Designing a nanobody against a Ner DNA-binding domain

The target was a Ner winged helix-turn-helix DNA-binding domain-containing protein, or possibly one domain of it: MTRKEDPRADWHPEIIKAEIHKRGLSFRALSIQAGYSKDSLKSVLRTPCKPYQQIVADALGVAPETIWPSRYQTESYIQKAS

The starting binder was a nanobody: QVQLVQSGGGLVQAGGSLRLSCAASVRVSRIRFMGWYRQAPGKQRELVADIFSDGSTHYADSGKGRFTISRDNAKNTVYLQMNRLKPEDTAVYYCHAYVYLGSYRFAWGQGTQVTVSS

Structure prediction before any mutation:
């Protein structure tokens, strides 16, 4: 193996989508189940949103820090650093 | 079944403040996150703020810097302090909670009207 995964790297958006679809789910279905407008949760792929991250992570059965390590760093936990 | 009972709201002049309350039928420390959405006439619900079981918070851009979410575990209640209110904040505000009770579940409060006059 010539490459090693960086444990601090966020999952690629297409990998996140694929993992959701493997489980028979979709961002639309998860959004509707939560009582949000359809496709609301898809915004998490581009924009940090801790509640949306938690919902997606629970659907995948992993911690949200595993999917988005860059969004959960201790010294910069303040929502959006500018 | 999680039940959420809201209080607060009403009519306020622009620049004013209101505090919304939401009491849960379960311990708020058992809720993954709890917070507020709002819906203006003719618009879809939008996220306002959430507080997580670990005490961390998330704010949507529309109220960032003006709204503060907090929790009182002894009363199973969360609060949304809304300062420097604008007419654009006029909406029905809904408490919501995300909880695990054998499966992940959402609960919604009955809604409370906030009206900000100019």
């Amino acid at each position: 193996m010539t490459r090693k995964e960086d444990p601090r790297a966020d999952w690629h958006p297409e990998i996140i989508k694929a993992e959701i679809h493997k489980r028979g789910l979709s961002f639309r279905a998860l959004s509707i189940q939560a009582g949000y407008s359809k496709d609301s949760l898809k915004s998490v792929l581009r924009t940090p949103c801790k509640p949306y991250q938690q919902i997606v992570a629970d659907a995948l059965g992993v911690a949200p820090e595993t999917i988005w390590p860059s969004r959960y760093q201790t010294e910069s936990y303040i929502q959006k650093a500018s | 079944q999680v039940q959420l009972v809201q209080s607060g709201g009403g009519l306020v002049q622009a620049g004013g403040s209101l505090r919304l309350s939401c009491a849960a039928s379960v311990r708020v420390s058992r809720i993954r996150f709890m917070g507020w959405y709002r819906q203006a006439p003719g618009k879809q619900r939008e996220l306002v703020a959430d507080i997580f079981s670990d005490g961390s918070t998330h704010y949507a851009d529309s109220g960032k810097g003006r709204f503060t979410i907090s929790r009182d575990n002894a009363k199973n209640t969360v609060y949304l302090q809304m300062n420097r209110l604008k007419p654009e904040d006029t909406a029905v505000y809904y408490c919501h909670a995300y909880v695990y009770l054998g499966s992940y579940r959402f609960a919604w409060g009955q809604g409370t009207q906030v009206t900000v006059s100019s």

The site on the target combined a helical stretch carrying K50, P51, Q54, I55 and D58 with the end of another helix, at Q33 and A34, and the loop running on through G35, Y36 and S37. It thus offered nonpolar surface at P51, I55 and A34, flanked by charged and polar groups. The nanobody met it with all three CDR loops and part of its framework. Residues are numbered sequentially along each chain, not by an antibody scheme, and mutations always refer to the binder. Every structure and outcome here was predicted by computer, and none was measured at the bench.

R32Y, in CDR1, scored below the starting design. The arginine had packed against target Q54 and formed a salt bridge with target D58. Tyrosine has no positive charge to offer that carboxylate, which may explain why the variant could not be placed reliably on the target.

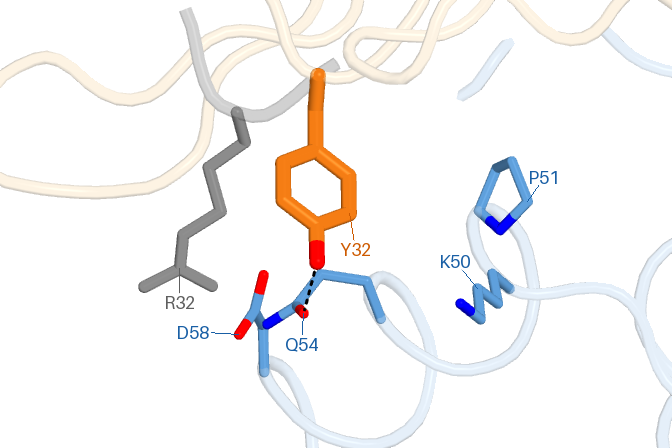
R32Y near target K50, P51, Q54 and D58, with the old side chain in gray, the new one in orange and target residues in blue. These views use one predicted model apiece and draw its polar contacts as dashes; the discussion ignores those that don't recur across predictions.

With Y98L, in CDR3, predicted affinity fell. The tyrosine had lain against target I55 and D58 and hydrogen-bonded to the latter. Leucine keeps the nonpolar character but gives up both ring and hydroxyl, and its binding position was left uncertain.

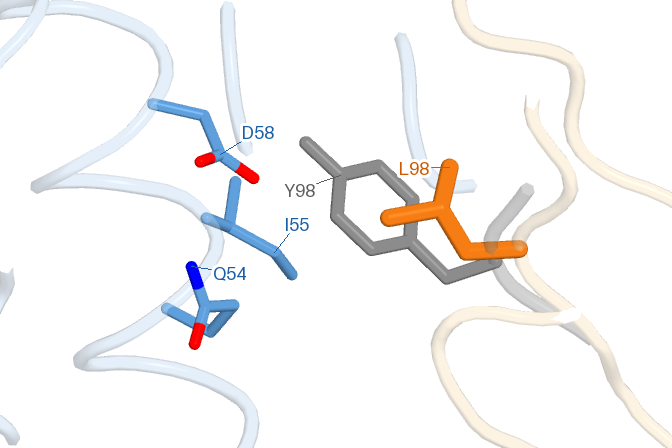
Y98L laid onto the earlier design's pose, with target Q54, I55 and D58.

F106Y, also in CDR3, ranked lower. The phenylalanine had rested on target Q33, A34 and I55, bridging the two helices. The variant gave no dependable complex, perhaps because a hydroxyl is costly to bury on a largely nonpolar patch.

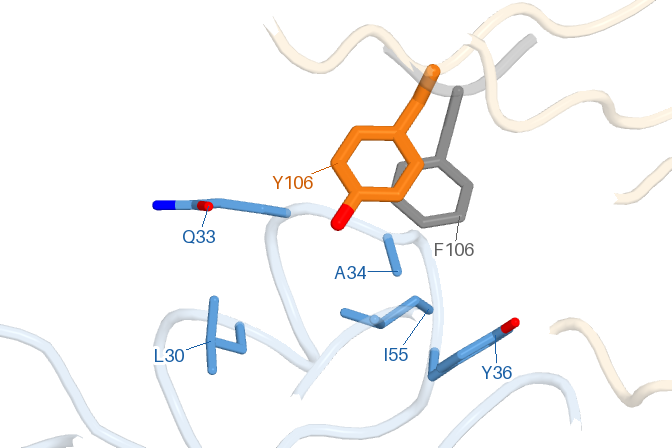
F106Y among target L30, Q33, A34, Y36 and I55.

F106D was expected to reduce affinity. It replaced the ring with a short, charged side chain, and no convincing arrangement emerged. Aspartate would cover little of target A34 and I55, and neither could compensate it for shedding water.

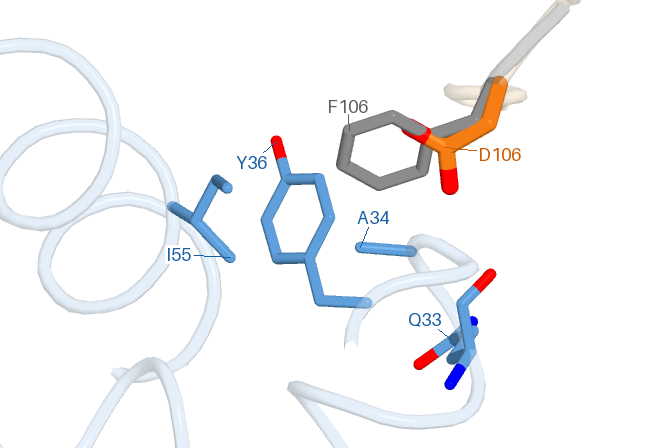
F106D superimposed on the earlier design's pose, with target Q33, A34, Y36 and I55.

The modelled interface deteriorated with F33L, in CDR1. The binder's phenylalanine had covered target P51 and I55, and aromatic faces often pack well against proline rings. The smaller, branched leucine may not have spanned both residues, though the structure was too uncertain to tell.

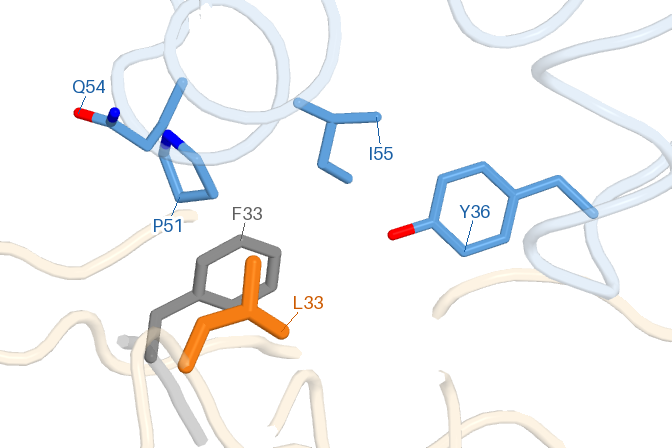
F33L beside target Y36, P51, Q54 and I55.

H96Y, at the base of CDR3, scored below the starting design. The histidine had only grazed target Y36, so the old contacts say little about why the variant lacked a trustworthy pose. The larger ring may have needed more room than was available.

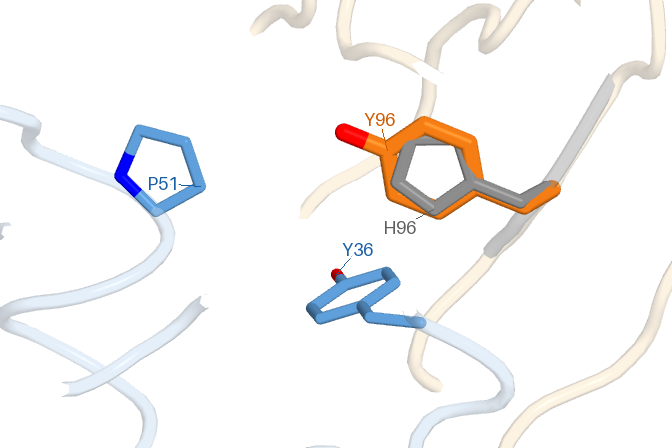
H96Y placed on the earlier design's pose, with target Y36 and P51.

S56Y, in CDR2, lowered predicted affinity. The serine had made a hydrogen bond to target K50. Tyrosine also carries a hydroxyl, but at the end of a bulky ring that may suit this spot poorly, and the variant's placement remained in doubt.

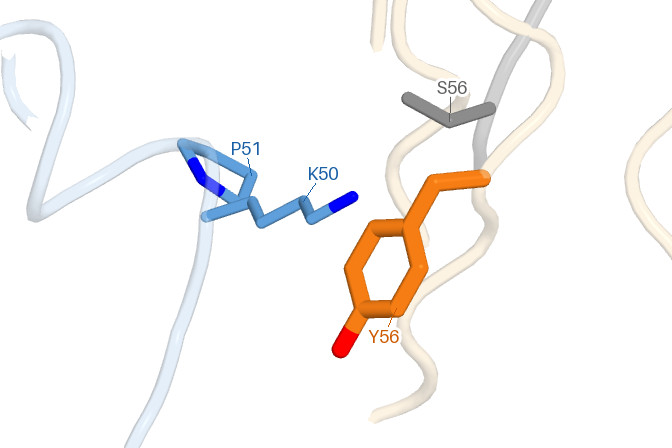
S56Y next to target K50 and P51.

R32A ranked lower. Cutting the side chain back to a methyl group removed the means of reaching target Q54 and D58, and no reliable complex was found. That both a large and a small neutral residue fared worse suggested that arginine's charge and reach mattered.

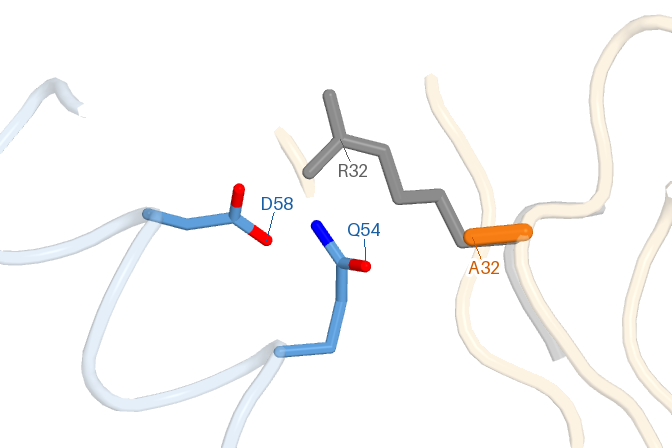
R32A with target Q54 and D58.

For F106W, predicted affinity dropped. Tryptophan remains aromatic, yet it could not be confidently positioned where phenylalanine had met target Q33, A34 and I55. Taken with the tyrosine and aspartate variants, this pointed to a patch that preferred a wholly nonpolar ring of modest size.

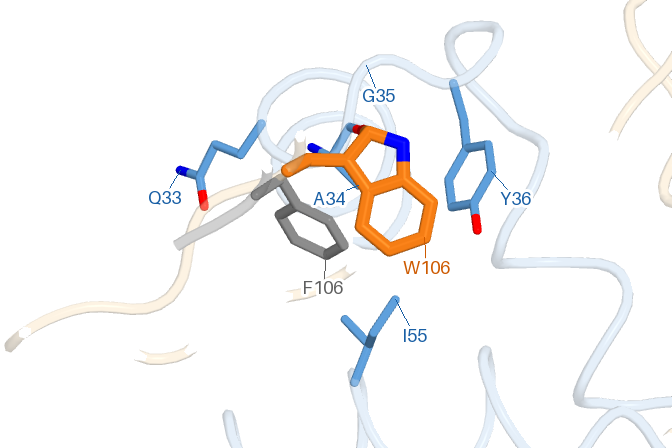
F106W among target Q33, A34, G35, Y36 and I55.

F33M scored below the starting design and left the binding position unresolved. Methionine is nonpolar and flexible, but it lacks the flat face that phenylalanine had presented to target P51 and I55. As with leucine, hydrophobicity alone seemed insufficient.

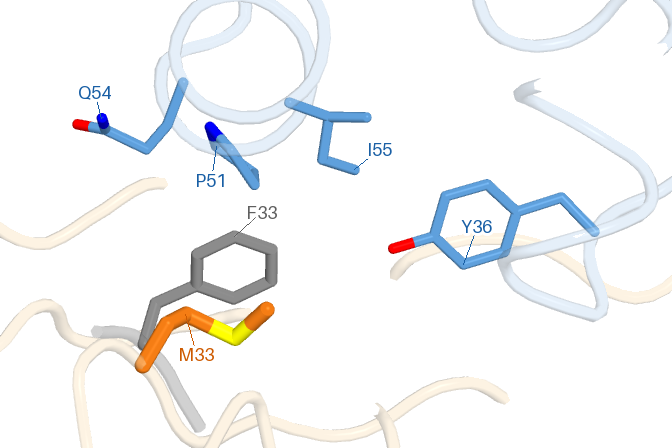
F33M overlaid on the earlier design's pose, with target Y36, P51, Q54 and I55.

With F33Y, the modelled interface deteriorated. The ring that had covered target P51 and I55 was retained, yet no credible pose resulted, so the added hydroxyl may have been too bulky or too polar. The starting design remained the best design so far.

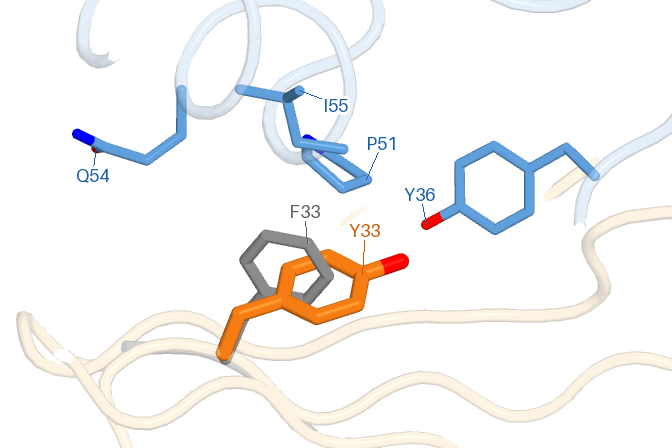
F33Y set onto the earlier design's pose, with target Y36, P51, Q54 and I55.

F52L, in CDR2, ranked far higher. Phenylalanine had packed against target K50, P51 and Q54, whereas leucine kept K50 and P51 and no longer reached Q54. The contacts alone do not explain so large a gain. One possibility is that the smaller side chain let the loop settle more comfortably while still covering the proline and the lysine's hydrocarbon stem. This variant became the best design so far, and F52L was carried forward.

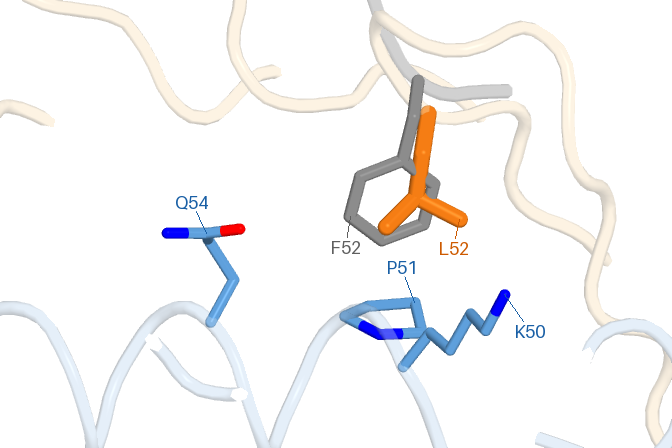
F52L beside target K50, P51 and Q54.

H58W, in CDR2, scored below the F52L design. Tryptophan lay against target C49 and P51 just as histidine had, but the binder's L52 lost its contact with P51. The larger ring may have disturbed its neighbor's packing without gaining a new partner of its own.

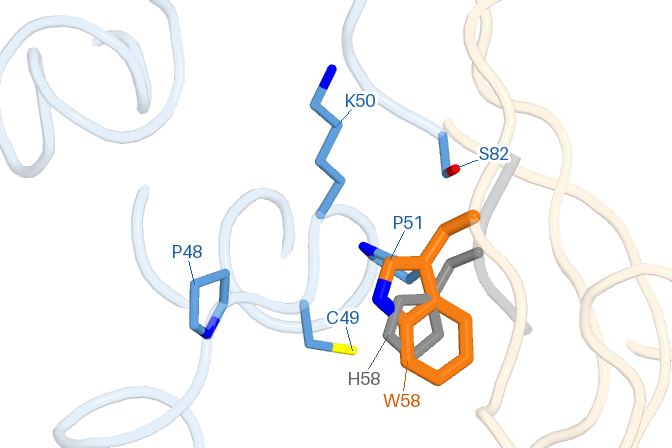
H58W near target P48, C49, K50, P51 and S82.

S56Y, now on the F52L background, was expected to reduce affinity. In this design the serine only brushed target K50, while tyrosine packed against it. The contacts do not account for the decline, but they show that touching more of the target need not improve a design.

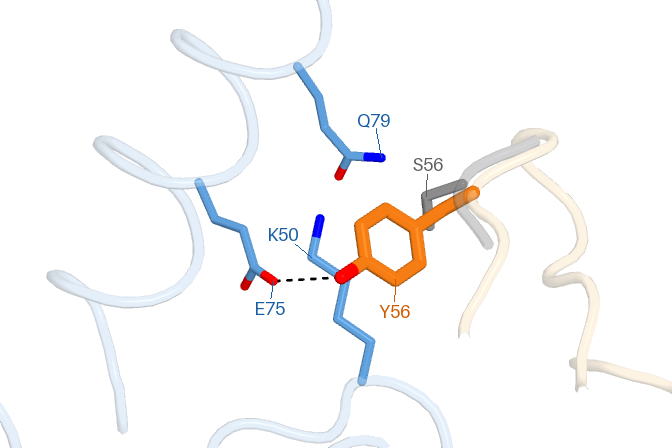
S56Y with target K50, E75 and Q79.

Y98F made predicted affinity fall sharply. In the best design so far, the tyrosine packed on target Q54, I55 and D58 and hydrogen-bonded to D58. Phenylalanine differs only in lacking the hydroxyl, yet the complex could no longer be modelled with confidence. Since leucine lacked that group too, the hydrogen bond was probably an important anchor.

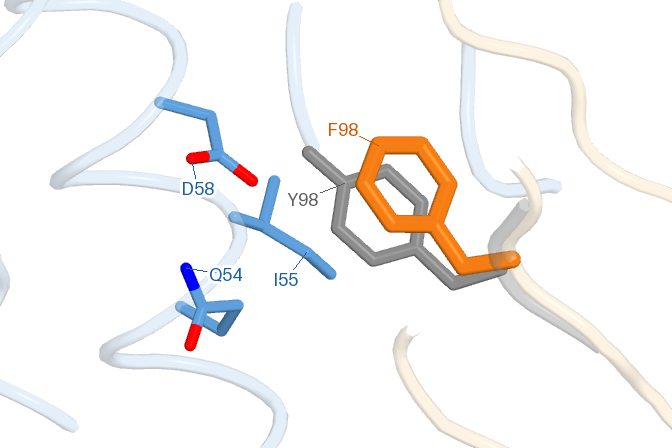
Y98F laid onto the earlier design's pose, with target Q54, I55 and D58.

The modelled interface improved with H58F. Phenylalanine kept histidine's contacts with target C49 and P51, and the binder's framework residue L47 gained packing against target Y52. A ring less polar than histidine but smaller than tryptophan plausibly suited this nonpolar spot without crowding it. The variant carrying F52L and H58F became the best design so far.

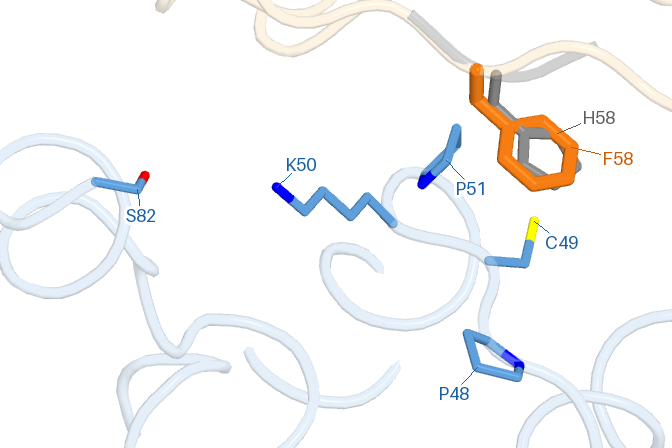
H58F near target P48, C49, K50, P51 and S82.

F33Y, made on this double mutant, ranked far lower. The binder's phenylalanine had still been packed on target P51 and I55, and tyrosine again left the pose uncertain. The changes in CDR2 had apparently not made this position any more tolerant of a hydroxyl.

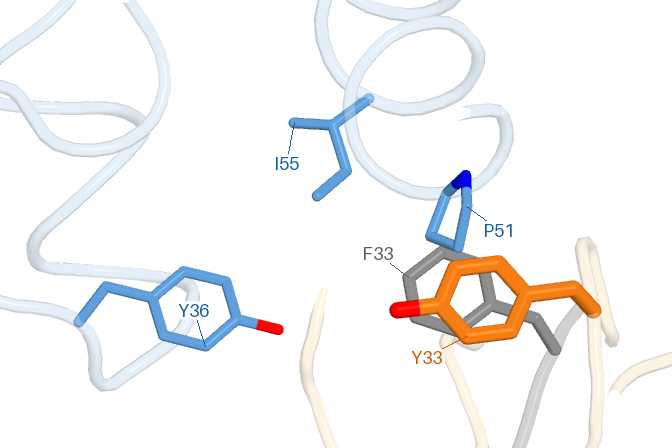
F33Y beside target Y36, P51 and I55.

Y104R, in CDR3, raised predicted affinity. The tyrosine had packed against target D58, whereas arginine lay along target L30, Q33 and A59 and hydrogen-bonded to Q33. The binder's Y100 meanwhile came to rest on D58. Although that acid was nearby, the new arginine showed no salt bridge to it. The benefit more likely came from a long stem covering nonpolar surface and a polar tip meeting the glutamine, perhaps helped by the new Y100 contact. Y104R joined F52L and H58F in the best design so far.

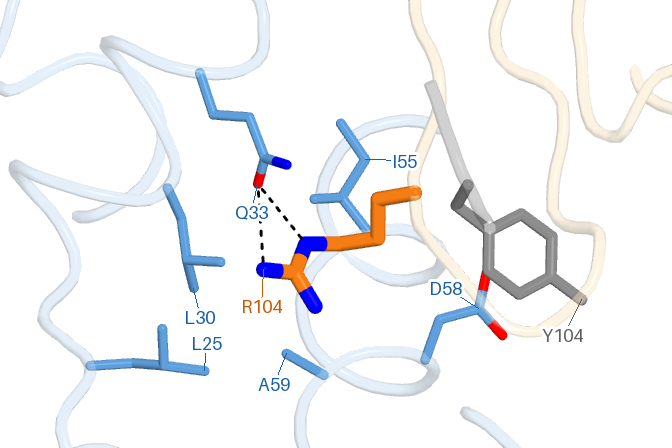
Y104R among target L25, L30, Q33, I55, D58 and A59.

L52T scored far below that design. Leucine had packed on target K50 and P51, but threonine, shorter and more polar, kept no consistent contact with the target. Smaller was therefore not simply better at this position. Leucine seemed to offer enough nonpolar reach without the bulk of phenylalanine.

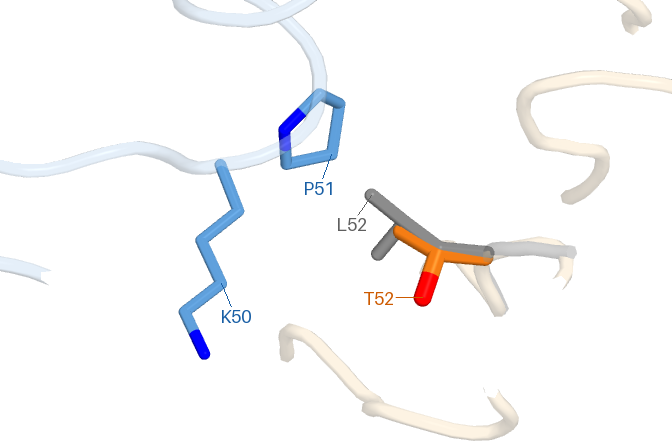
L52T with target K50 and P51.

The best design overall carried F52L, H58F and Y104R. It ranked far above the start, and its interface was predicted with confidence. Its sequence was: QVQLVQSGGGLVQAGGSLRLSCAASVRVSRIRFMGWYRQAPGKQRELVADILSDGSTFYADSGKGRFTISRDNAKNTVYLQMNRLKPEDTAVYYCHAYVYLGSRRFAWGQGTQVTVSS

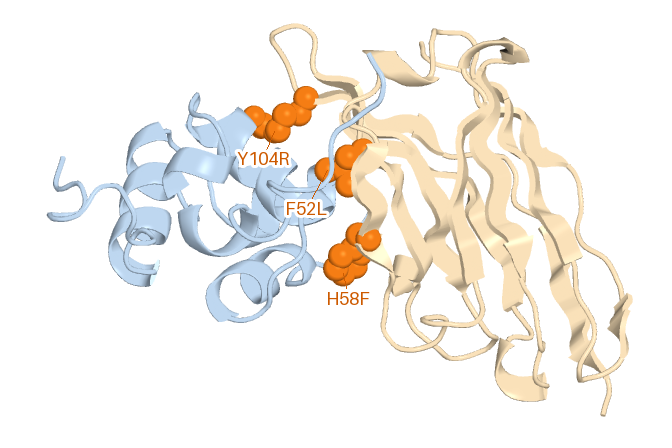
The whole final complex, with the target in pale blue, the binder in pale orange and the side chains that differ from the start as orange spheres.

For this target, the predictions favored closely fitted nonpolar side chains around its P51 and I55. That meant phenylalanine at binder position 33 covering both, leucine at 52 against target K50 and P51, phenylalanine at 58 against target C49 and P51, and phenylalanine at 106 reaching from target I55 to Q33 and A34. At the polar rim, they favored arginine at 32 and tyrosine at 98 for a salt bridge and a hydrogen bond to target D58, and arginine at 104 to engage target Q33. The binder's H96 and W108 held the target around Y36, and its Y37 and L47 met target Y52, although of these only H96 was varied.

The predictions disfavored removing the charge at binder position 32 or the hydroxyl at 98, adding a hydroxyl at 33 or 106, and trading either of those rings for the nonaromatic residues tried. They also disfavored extra bulk, as with tryptophan at 58 or 106 and tyrosine at 56 or 96, and a short polar residue at 52.